# Editing an antibody Fv against a ChsH2 zinc ribbon protein

The target is a ChsH2 rubredoxin-like zinc ribbon domain-containing protein from Nitrososphaerota, possibly just one domain of it. The site consists of several strands and their neighbouring loops, mixing hydrophobic and charged side chains.

Target sequence: MKKGKFMVPTCISCGSKVWPPSHRCPYCLSKTSLKKIETTGILLEFSSSHIKGKEGVFGLIEMSGIKLIGSFGTPQLKEGMKVKMTRCGVRPDGTAFYSFAPAKA

Starting Fv: VH: EVQLVESGGGLVKPGGSLRLSCAASGFTFSRDTMHWVRQAPGKGLEWVSSITGDGKYIYYADSVKGRFTISRDNSGNSLFLQMNSLRVEDTAVYYCARRSPPDGGSEIGPLNWNWGQGTLVTVSS VL: QSVLTQTPSASGTPGQRVTISCSGSRSKDVVLVAYWFQQFPGAAPQLLIYRSDERASGVPARFSGSKSDTSASLAISGLRSEDEAHYYCAAEDNSSNVWVFGGGTKVTVL

This is the structural model for those sequences.
């Protein structure tokens, strides 16, 4: 759980990564299989939320051909900075989480 | 429907003050980063200031730092720009702009970056 | 840094492709994340492209963005007379959370 492997559906025919996850490639309609990918990426956008039930620092990350939303332990962020996934898993309510931190230079 | 309506522009002498307002509707105002952007007549866009949804982080262009103060009233869905020590070079149309943040949800939505129609500030002797 | 340098003007005839550039100095650890705005005379700007290459809602596919670490471009394929406008790129500053606009590009349709 704490160090869960992050895997992305990848088209068995064309090799395209599929995100959000799907069993079919949207480009060539072939099946997909899960592949481990590099989890270092670029922070595209971020915000701090203080809305009840949605508190935290959140960012949109582009990594290895996909985009996803992750959480950060610091508000000291900047668009275009390099970031890395530190944790992923599933919460008790069944929703996925992805934690990120600034990447060391 | 998102609406941003600026008001408070007008003619003022150098050294004077004005307070601009922006009334917001059609989105959750307290979530979104707000911006002031200005455009001098016949010139390009110049970013002036921004403030985060909770008001905790505030940023200014160097050209206005120390003279302008951005603020927001989240209960009244309003953004403000207090402009002091105005100079002729502050003459511009001032736009209020809204930028939607990513949130903690799993879905990636389109970015919303909406603009008001602007209010003219003229600083002239 | 606080400067984004844009192509000052561009022109074409209807149906042609026009490309606008936007560049700024970046540190080796920060990638340019660009935003493009379209502005017609007498009107407020409107978002055209965000995150360097994603189209805003309702923007025709003939508008496209591309990116590299230090620059971005906006392309208009199939140029139409209604595309005559000023185009601005914008990004967060290289070392802080302030914002910068480029000087703008006037696109003229001949």
């Amino acid at each position: 759980m704490k160090k869960g492997k992050f895997m992305v559906p990848t088209c068995i025919s064309c090799g395209s990564k599929v995100w959000p996850p799907s069993h079919r490639c949207p480009y060539c309609l072939s099946k997909t299989s899960l592949k481990k990918i590099e989890t270092t990426g670029i922070l595209l956008e971020f915000s701090s939320s203080h809305i009840k039930g949605k508190e935290g620092v959140f960012g949109l990350i582009e990594m290895s051909g996909i985009k996803l939303i992750g959480s950060f332990g610091t508000p000291q962020l900047k668009e275009g900075m390099k970031v890395k996934m530190t944790r992923c898993g599933v919460r008790p309510d069944g929703t996925a989480f992805y934690s990120f931190a600034p990447a060391k230079a | 429907e998102v609406q941003l309506v600026e008001s408070g522009g007008g003619l003022v002498k150098p050294g004077g003050s004005l307070r601009l307002s922006c009334a917001a509707s059609g989105f959750t105002f307290s979530r979104d980063t707000m911006h002031w952007v200005r455009q001098a007549p016949g010139k390009g866009l110049e970013w002036v200031s921004s403030i985060t949804g909770d008001g905790k982080y505030i940023y200014y262009a160097d050209s206005v730092k120390g003279r302008f103060t951005i603020s927001r009233d989240n209960s009244g869905n309003s953004l403000f720009l207090q402009m002091n020590s105005l100079r002729v070079e502050d003459t511009a149309v001032y736009y209020c702009a809204r930028r939607s943040p990513p949130d903690g949800g799993s879905e990636i939505g389109p970015l919303n970056w909406n603009w008001g129609q602007g209010t003219l500030v003229t600083v002239s002797s | 840094q606080s400067v984004l340098t844009q192509t000052p003007s561009a022109s074409g005839t209807p149906g042609q492709r026009v490309t606008i550039s936007c560049s700024g100095s970046r540190s080796k650890d920060v990638v340019l994340v660009a935003y493009w705005f379209q502005q017609f005379p007498g009107a407020a700007p409107q978002l055209l492209i965000y995150r360097s290459d994603e189209r805003a809602s309702g923007v025709p596919a003939r508008f496209s963005g591309s990116k590299s670490d230090t620059s971005a471009s906006l392309a208009i394929s199939g140029l139409r007379s209604e595309d005559e406008a000023h185009y601005y790129c914008a990004a967060e500053d290289n070392s802080s959370n302030v914002w910068v606009f480029g000087g703008g590009t006037k696109v003229t349709v001949l």

Every structure and binding outcome here was computed, not measured. Numbering is sequential along each chain, and the starting Fv served as the first lead.

## 1. Heavy 56, 102 and 103

The sequence containing heavy p.Lys56Gln + p.Pro102Trp + p.Asp103Val was predicted to bind more loosely than the current lead. In CDR-H3, Pro102 had rested against target Glu45, Phe46 and Gly59, its backbone hydrogen-bonded to Ser47. The other two residues made little contact. Tryptophan may have been too bulky, but the mutant could not be placed reliably enough to tell.

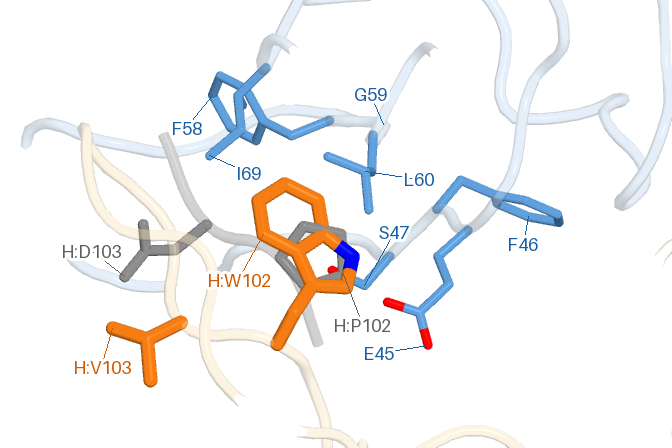
Heavy p.Pro102Trp + p.Asp103Val near target Phe46, Ser47 and Phe58, with old side chains gray, new ones orange and target residues blue. Each close-up shows one of several predicted models, with close polar atoms joined by dashes; the text follows the consensus of the predictions, so the two can differ.

## 2. Heavy 103, light 94 and 95

Once heavy p.Asp103Ser + light p.Asn94Leu + p.Ser95Arg were introduced, the Fv became a much weaker predicted binder, with an uncertain pose. Both CDR-L3 residues had grazed target Lys78, so arginine might have been repelled there. Such faint contacts otherwise explained little.

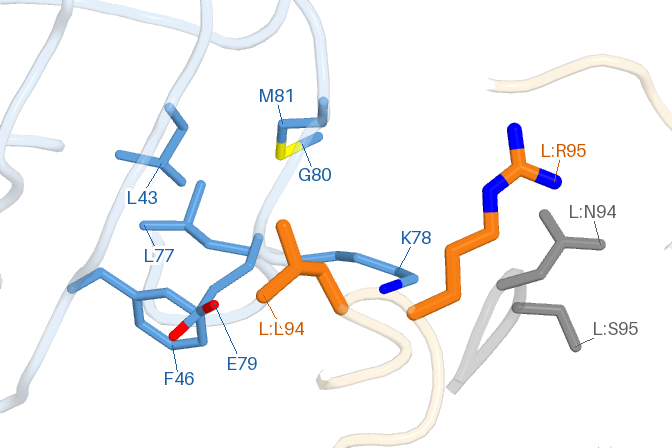
Light p.Asn94Leu + p.Ser95Arg, overlaid on the lead's pose near target Lys78 and Glu79.

## 3. Heavy 104, light 33 and 93

Computed against the current lead, heavy p.Gly104Ile + light p.Val33Arg + p.Asp93Glu was strongly negative for binding. No dependable pose emerged. Light Val33 had sat against target Leu44, a greasy partner that probably suited a long, charged arginine poorly. Heavy Gly104 had only brushed target Phe58, while light Asp93 had made a backbone hydrogen bond to Lys78.

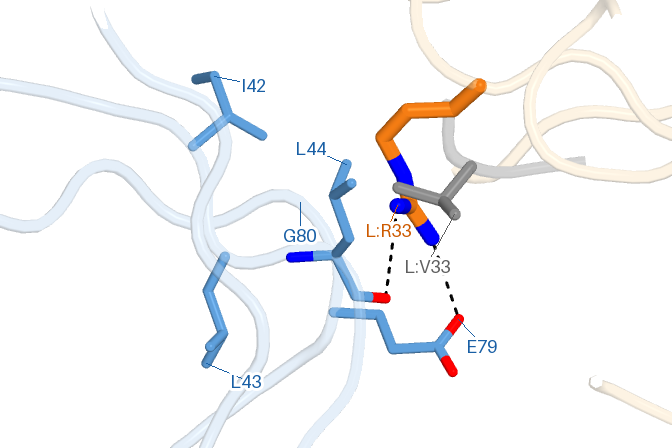
Light p.Val33Arg beside target Leu44 and Glu79.

## 4. Light 26, 33 and 96

The mutant carrying light p.Arg26Gln + p.Val33His + p.Ser96Asp was modelled as binding far more loosely, and its position was unresolved. Arg26 and Ser96 had scarcely engaged the target. That made the polar ring replacing Val33, next to target Leu44, the likeliest culprit.

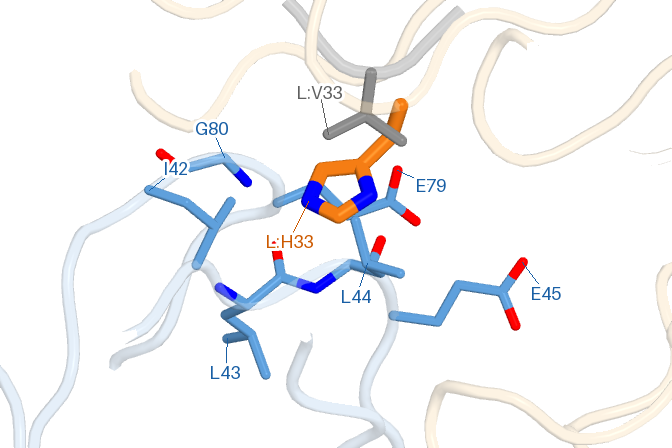
Light p.Val33His, superimposed on the lead's pose by target Leu44 and Glu45.

## 5. Heavy 56 and 99, light 26

With heavy p.Lys56Arg + p.Arg99Asn + light p.Arg26Ser, the Fv became a far weaker binder in the prediction. Of these residues, only heavy Arg99 had held steady contacts: salt bridges to target Glu45 and Glu79. Short, neutral asparagine could not form those, which may explain why no credible complex was found.

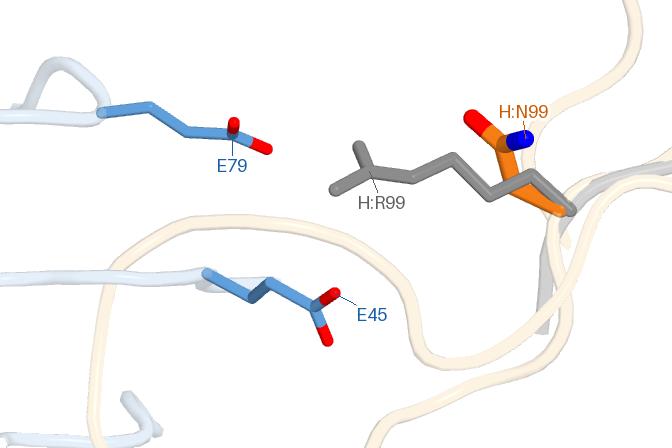
Heavy p.Arg99Asn, overlaid on the lead's pose facing target Glu45 and Glu79.

## 6. Heavy 54 and 101, light 97

The computed effect of heavy p.Asp54Glu + p.Pro101Leu + light p.Asn97His on binding was negative. Heavy Asp54 had hydrogen-bonded to target His50, heavy Pro101 had leaned on Ser47, and light Asn97 had bonded to the Leu77 backbone. Each replacement was larger and could have upset that spacing, though the pose was too doubtful to say.

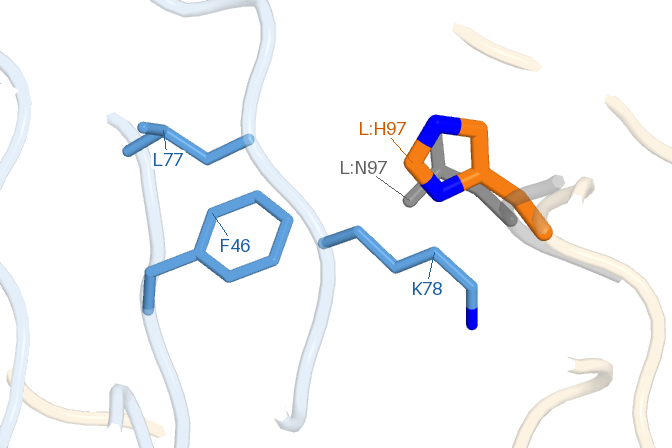
Light p.Asn97His near target Leu77 and Lys78.

## 7. Heavy 99, light 35 and 94

The sequence containing heavy p.Arg99Gln + light p.Tyr35Gly + p.Asn94Phe was expected to bind much more loosely, and it never docked convincingly. Light Tyr35 had hydrogen-bonded to target Glu45 and Glu79, the same pair that heavy Arg99 bridged. Removing both the hydroxyl and the positive charge probably left these carboxylates short of partners.

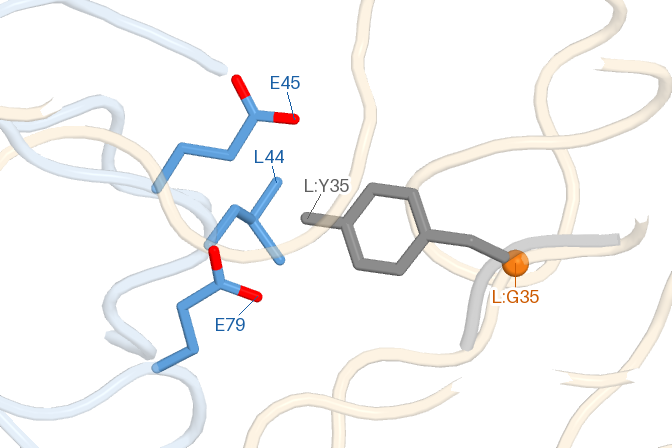
Light p.Tyr35Gly, laid onto the lead's pose beside target Glu45 and Glu79.

## 8. Heavy 56, light 92 and 95

Introducing heavy p.Lys56Tyr + light p.Glu92Asp + p.Ser95Val gave a weaker predicted binder without a trustworthy pose. Light Glu92 had formed a salt bridge with target Lys78 and a hydrogen bond to the Glu79 backbone, despite lying near Glu79's like charge. Aspartate kept the charge but, being one carbon shorter, perhaps lacked the reach.

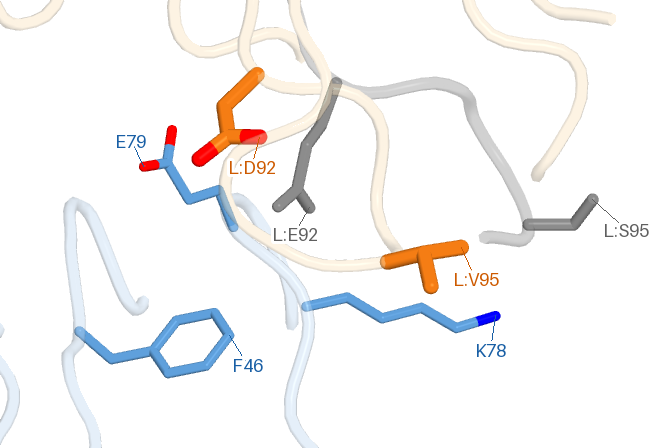
Light p.Glu92Asp + p.Ser95Val near target Lys78 and Glu79.

## 9. Heavy 102 and 111, light 51

Set against the current lead, heavy p.Pro102Tyr + p.Leu111Tyr + light p.Arg51Tyr was roughly flat for predicted binding, and was not kept. Heavy Tyr102 retained proline's contacts, added target Phe58, Leu60 and Ile69, and hydrogen-bonded to the Gly59 backbone. An aromatic ring could therefore fit in the model. Heavy 111 stayed marginal.

Light Tyr51 traded arginine's salt bridge with target Glu45 for a hydrogen bond. Elsewhere, CDR-L1 gained backbone bonds to target Lys82, while the heavy chain lost packing against Ser47, His50 and Ile51. Gains and losses may have cancelled.

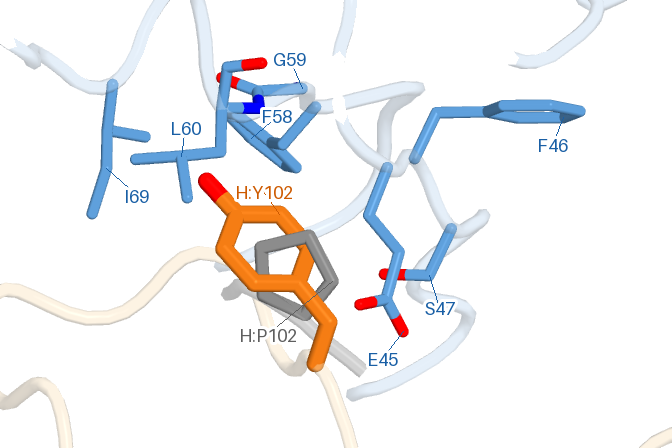
Heavy p.Pro102Tyr among target Phe46, Phe58, Gly59 and Ile69.

## 10. Heavy 102 and 108, light 31

The mutant with heavy p.Pro102Asn + p.Ile108Thr + light p.Val31Ile was predicted to bind far more loosely, with no settled orientation. Heavy Ile108 had lain across target Leu60, Lys67, Leu68 and Ile69. Making both CDR-H3 positions polar plausibly weakened the hydrophobic packing. Light Val31, which had touched target Ile42 and paired backbones with Gly80, also grew bulkier.

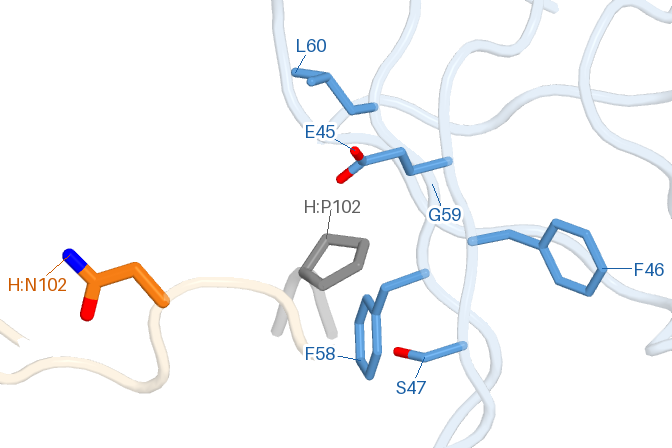
Heavy p.Pro102Asn, superimposed on the lead's pose near target Phe46 and Gly59.

## 11. Heavy 103 and 108, light 97

Once heavy p.Asp103Gly + p.Ile108Leu + light p.Asn97Asp were introduced, the Fv became a much weaker modelled binder and could not be positioned with confidence. Leucine branches differently from isoleucine and may have fitted target Leu60 and Ile69 less well. Aspartate also lacks the amide donor that light Asn97 presumably offered the target's Leu77 backbone.

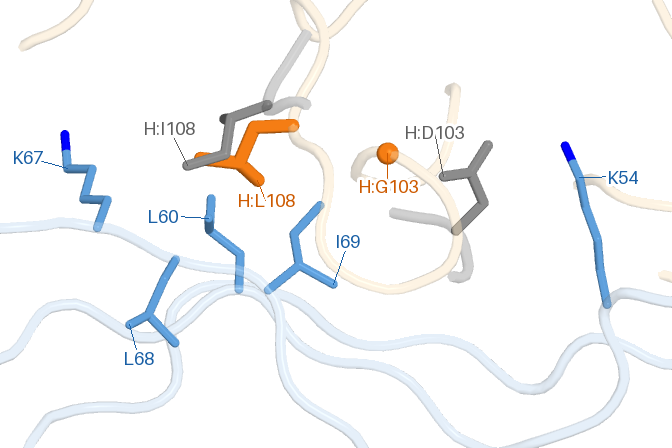
Heavy p.Ile108Leu + p.Asp103Gly, overlaid on the lead's pose by target Lys54, Leu60 and Ile69.

## 12. Heavy 56, 102 and 104

Computed against the current lead, heavy p.Lys56Arg + p.Pro102Val + p.Gly104Ala was strongly positive for binding, and all three edits were carried forward. Val102 preserved proline's contacts, including the backbone bond to target Ser47, and also reached Phe58 and Ile69. Ala104's methyl group settled against Phe58, which glycine had only skimmed. Arg56 found no stable partner.

Heavy Arg99 lost its bridge to target Glu45, and heavy Pro101 left Ser47. Better hydrophobic coverage probably outweighed those losses, although no single edit was isolated.

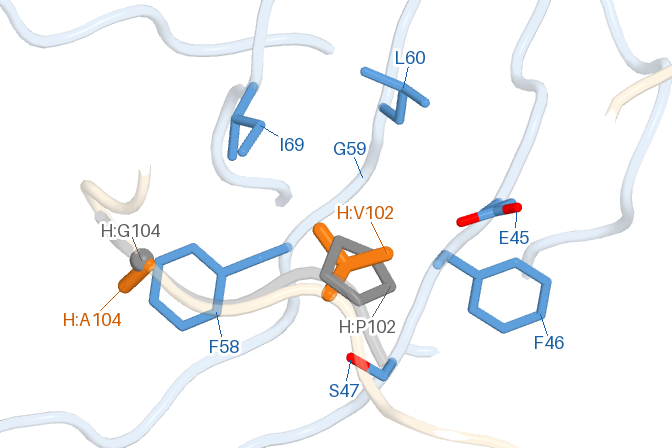
Heavy p.Pro102Val + p.Gly104Ala beside target Phe46, Phe58 and Ile69.

## 13. Heavy 106, light 30 and 94

The sequence containing heavy p.Ser106Gly + light p.Val30Gly + p.Asn94Ala was predicted to bind about as tightly as the current lead, which stayed in place. Light Gly30 gave up most of valine's contact with target Gly80. Heavy 106 and light 94 remained at the fringes of target Ile69 and Lys78. Heavy Arg99 regained its bridge to Glu45, while light Glu92 lost both its Lys78 bridge and its repulsive approach to Glu79, apparently an even trade.

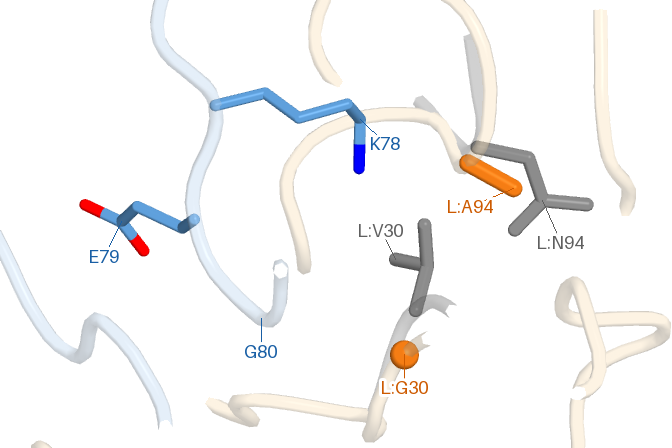
Light p.Val30Gly + p.Asn94Ala near target Lys78 and Gly80.

## 14. Heavy 57, light 35 and 51

With heavy p.Tyr57Arg + light p.Tyr35Asp + p.Arg51Tyr, the Fv became a far weaker predicted binder, and its pose was unreliable. Aspartate put a negative charge where light Tyr35 had hydrogen-bonded to target Glu79, just as light Arg51's bridge to Glu45 was removed. Since Tyr51 had been tolerated in mutant 9, repulsion from Asp35 was the stronger suspect. Heavy Tyr57 had only grazed target Pro75.

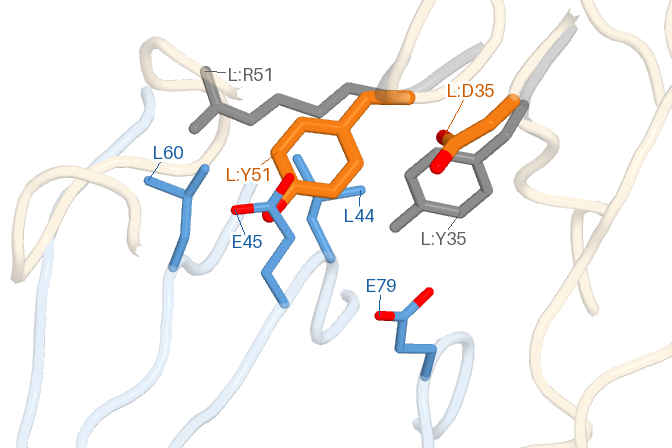
Light p.Arg51Tyr + p.Tyr35Asp, laid onto the lead's pose facing target Glu45 and Glu79.

## 15. Heavy 108 and 111, light 31

The computed outcome of heavy p.Ile108Leu + p.Leu111Trp + light p.Val31Thr was sharply negative for binding, with no clear docking mode. Leucine again displaced the isoleucine covering target Leu60 and Ile69. Threonine set a hydroxyl near hydrophobic target Ile42, and tryptophan added bulk near Glu45. Any of these could have contributed.

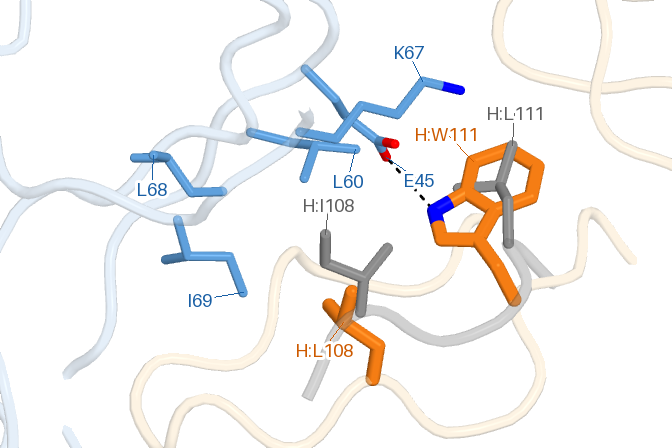
Heavy p.Ile108Leu + p.Leu111Trp near target Glu45, Leu60 and Ile69.

## 16. Heavy 99 and 108, light 33

The mutant carrying heavy p.Arg99Tyr + p.Ile108Ala + light p.Val33Tyr was expected to bind much more loosely, and its placement was doubtful. The edits removed heavy Arg99's salt bridge to target Glu79 and most of heavy Ile108's hydrophobic side chain. Light Tyr33 may also have crowded target Leu44 and Glu79, against which valine had fitted.

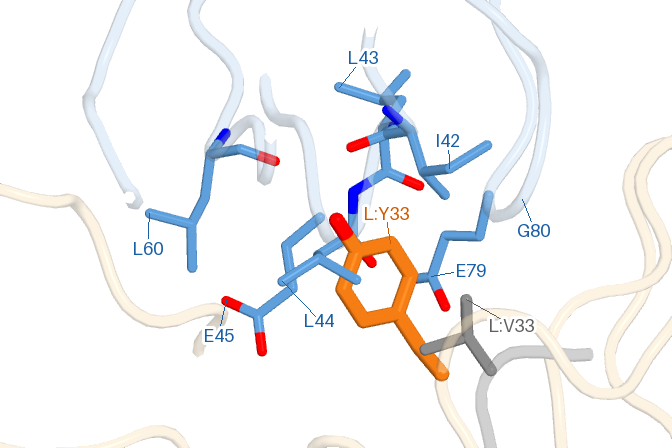
Light p.Val33Tyr, superimposed on the lead's pose beside target Leu44 and Glu79.

## 17. Heavy 106 and 109, light 94

Once heavy p.Ser106Gly + p.Gly109Lys + light p.Asn94Ala were introduced, the Fv became a tighter predicted binder and took over as the current lead. Heavy Gly106 and light Ala94 stayed peripheral, and heavy Lys109 made no lasting contact. Light Glu92 gained packing against target Lys78 and no longer came close to Glu79's charge.

Compared with mutant 13, this one both kept light Val30 and added heavy Lys109, so either difference could have mattered. The direct contacts did not explain the gain.

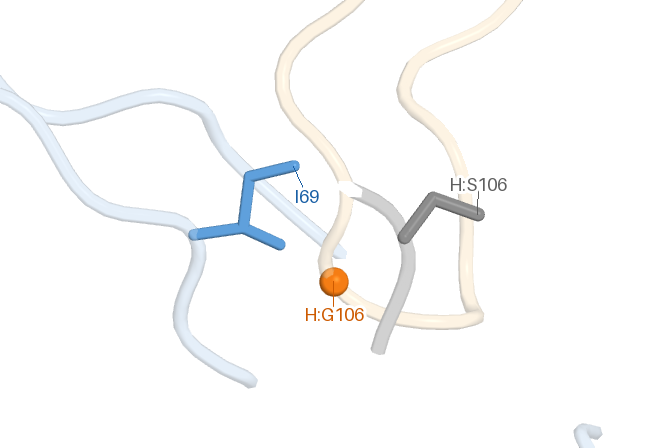
Heavy p.Ser106Gly next to target Ile69.

## The resulting design

The best design combined the edits of mutants 12 and 17. It was predicted to bind far better than the starting Fv, with a confidently modelled interface.

Final Fv: VH: EVQLVESGGGLVKPGGSLRLSCAASGFTFSRDTMHWVRQAPGKGLEWVSSITGDGRYIYYADSVKGRFTISRDNSGNSLFLQMNSLRVEDTAVYYCARRSPVDAGGEIKPLNWNWGQGTLVTVSS VL: QSVLTQTPSASGTPGQRVTISCSGSRSKDVVLVAYWFQQFPGAAPQLLIYRSDERASGVPARFSGSKSDTSASLAISGLRSEDEAHYYCAAEDASSNVWVFGGGTKVTVL

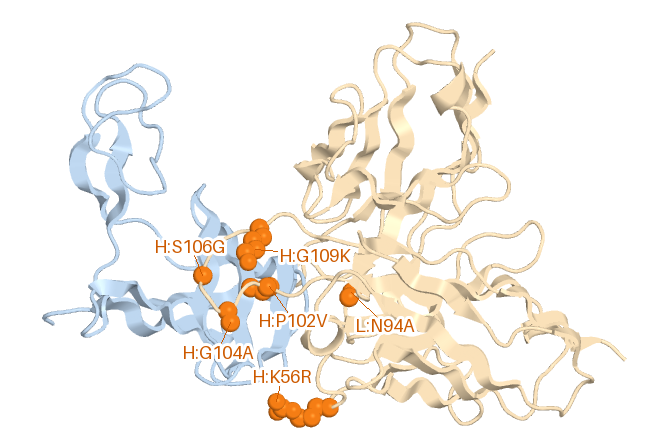
The whole final complex, with the target pale blue, the binder pale orange and side chains that differ from the start as orange spheres.

## What this target wants

Because edits came in groups, these preferences are inferences. The predictions favored hydrophobic CDR-H3 side chains over the target's Phe46, Phe58, Leu60 and Ile69: valine at heavy 102, alanine at 104 and isoleucine at 108. Tyrosine was tolerated at heavy 102, whereas every mutant that replaced Ile108 fared much worse. Compact valines at light 31 and 33 appeared to suit target Ile42 and Leu44.

Around target Glu45 and Glu79, the models favored positive charges and hydrogen-bond donors, supplied by heavy Arg99, light Arg51 and light Tyr35. Target Lys78 paired with the long acidic side chain of light Glu92, and the target's Leu77 backbone with light Asn97.

The predictions argued against polar residues at heavy 102 or 108, large side chains at light 33, shortening light Glu92, and removing positive charge or adding negative charge near the target's glutamate pair.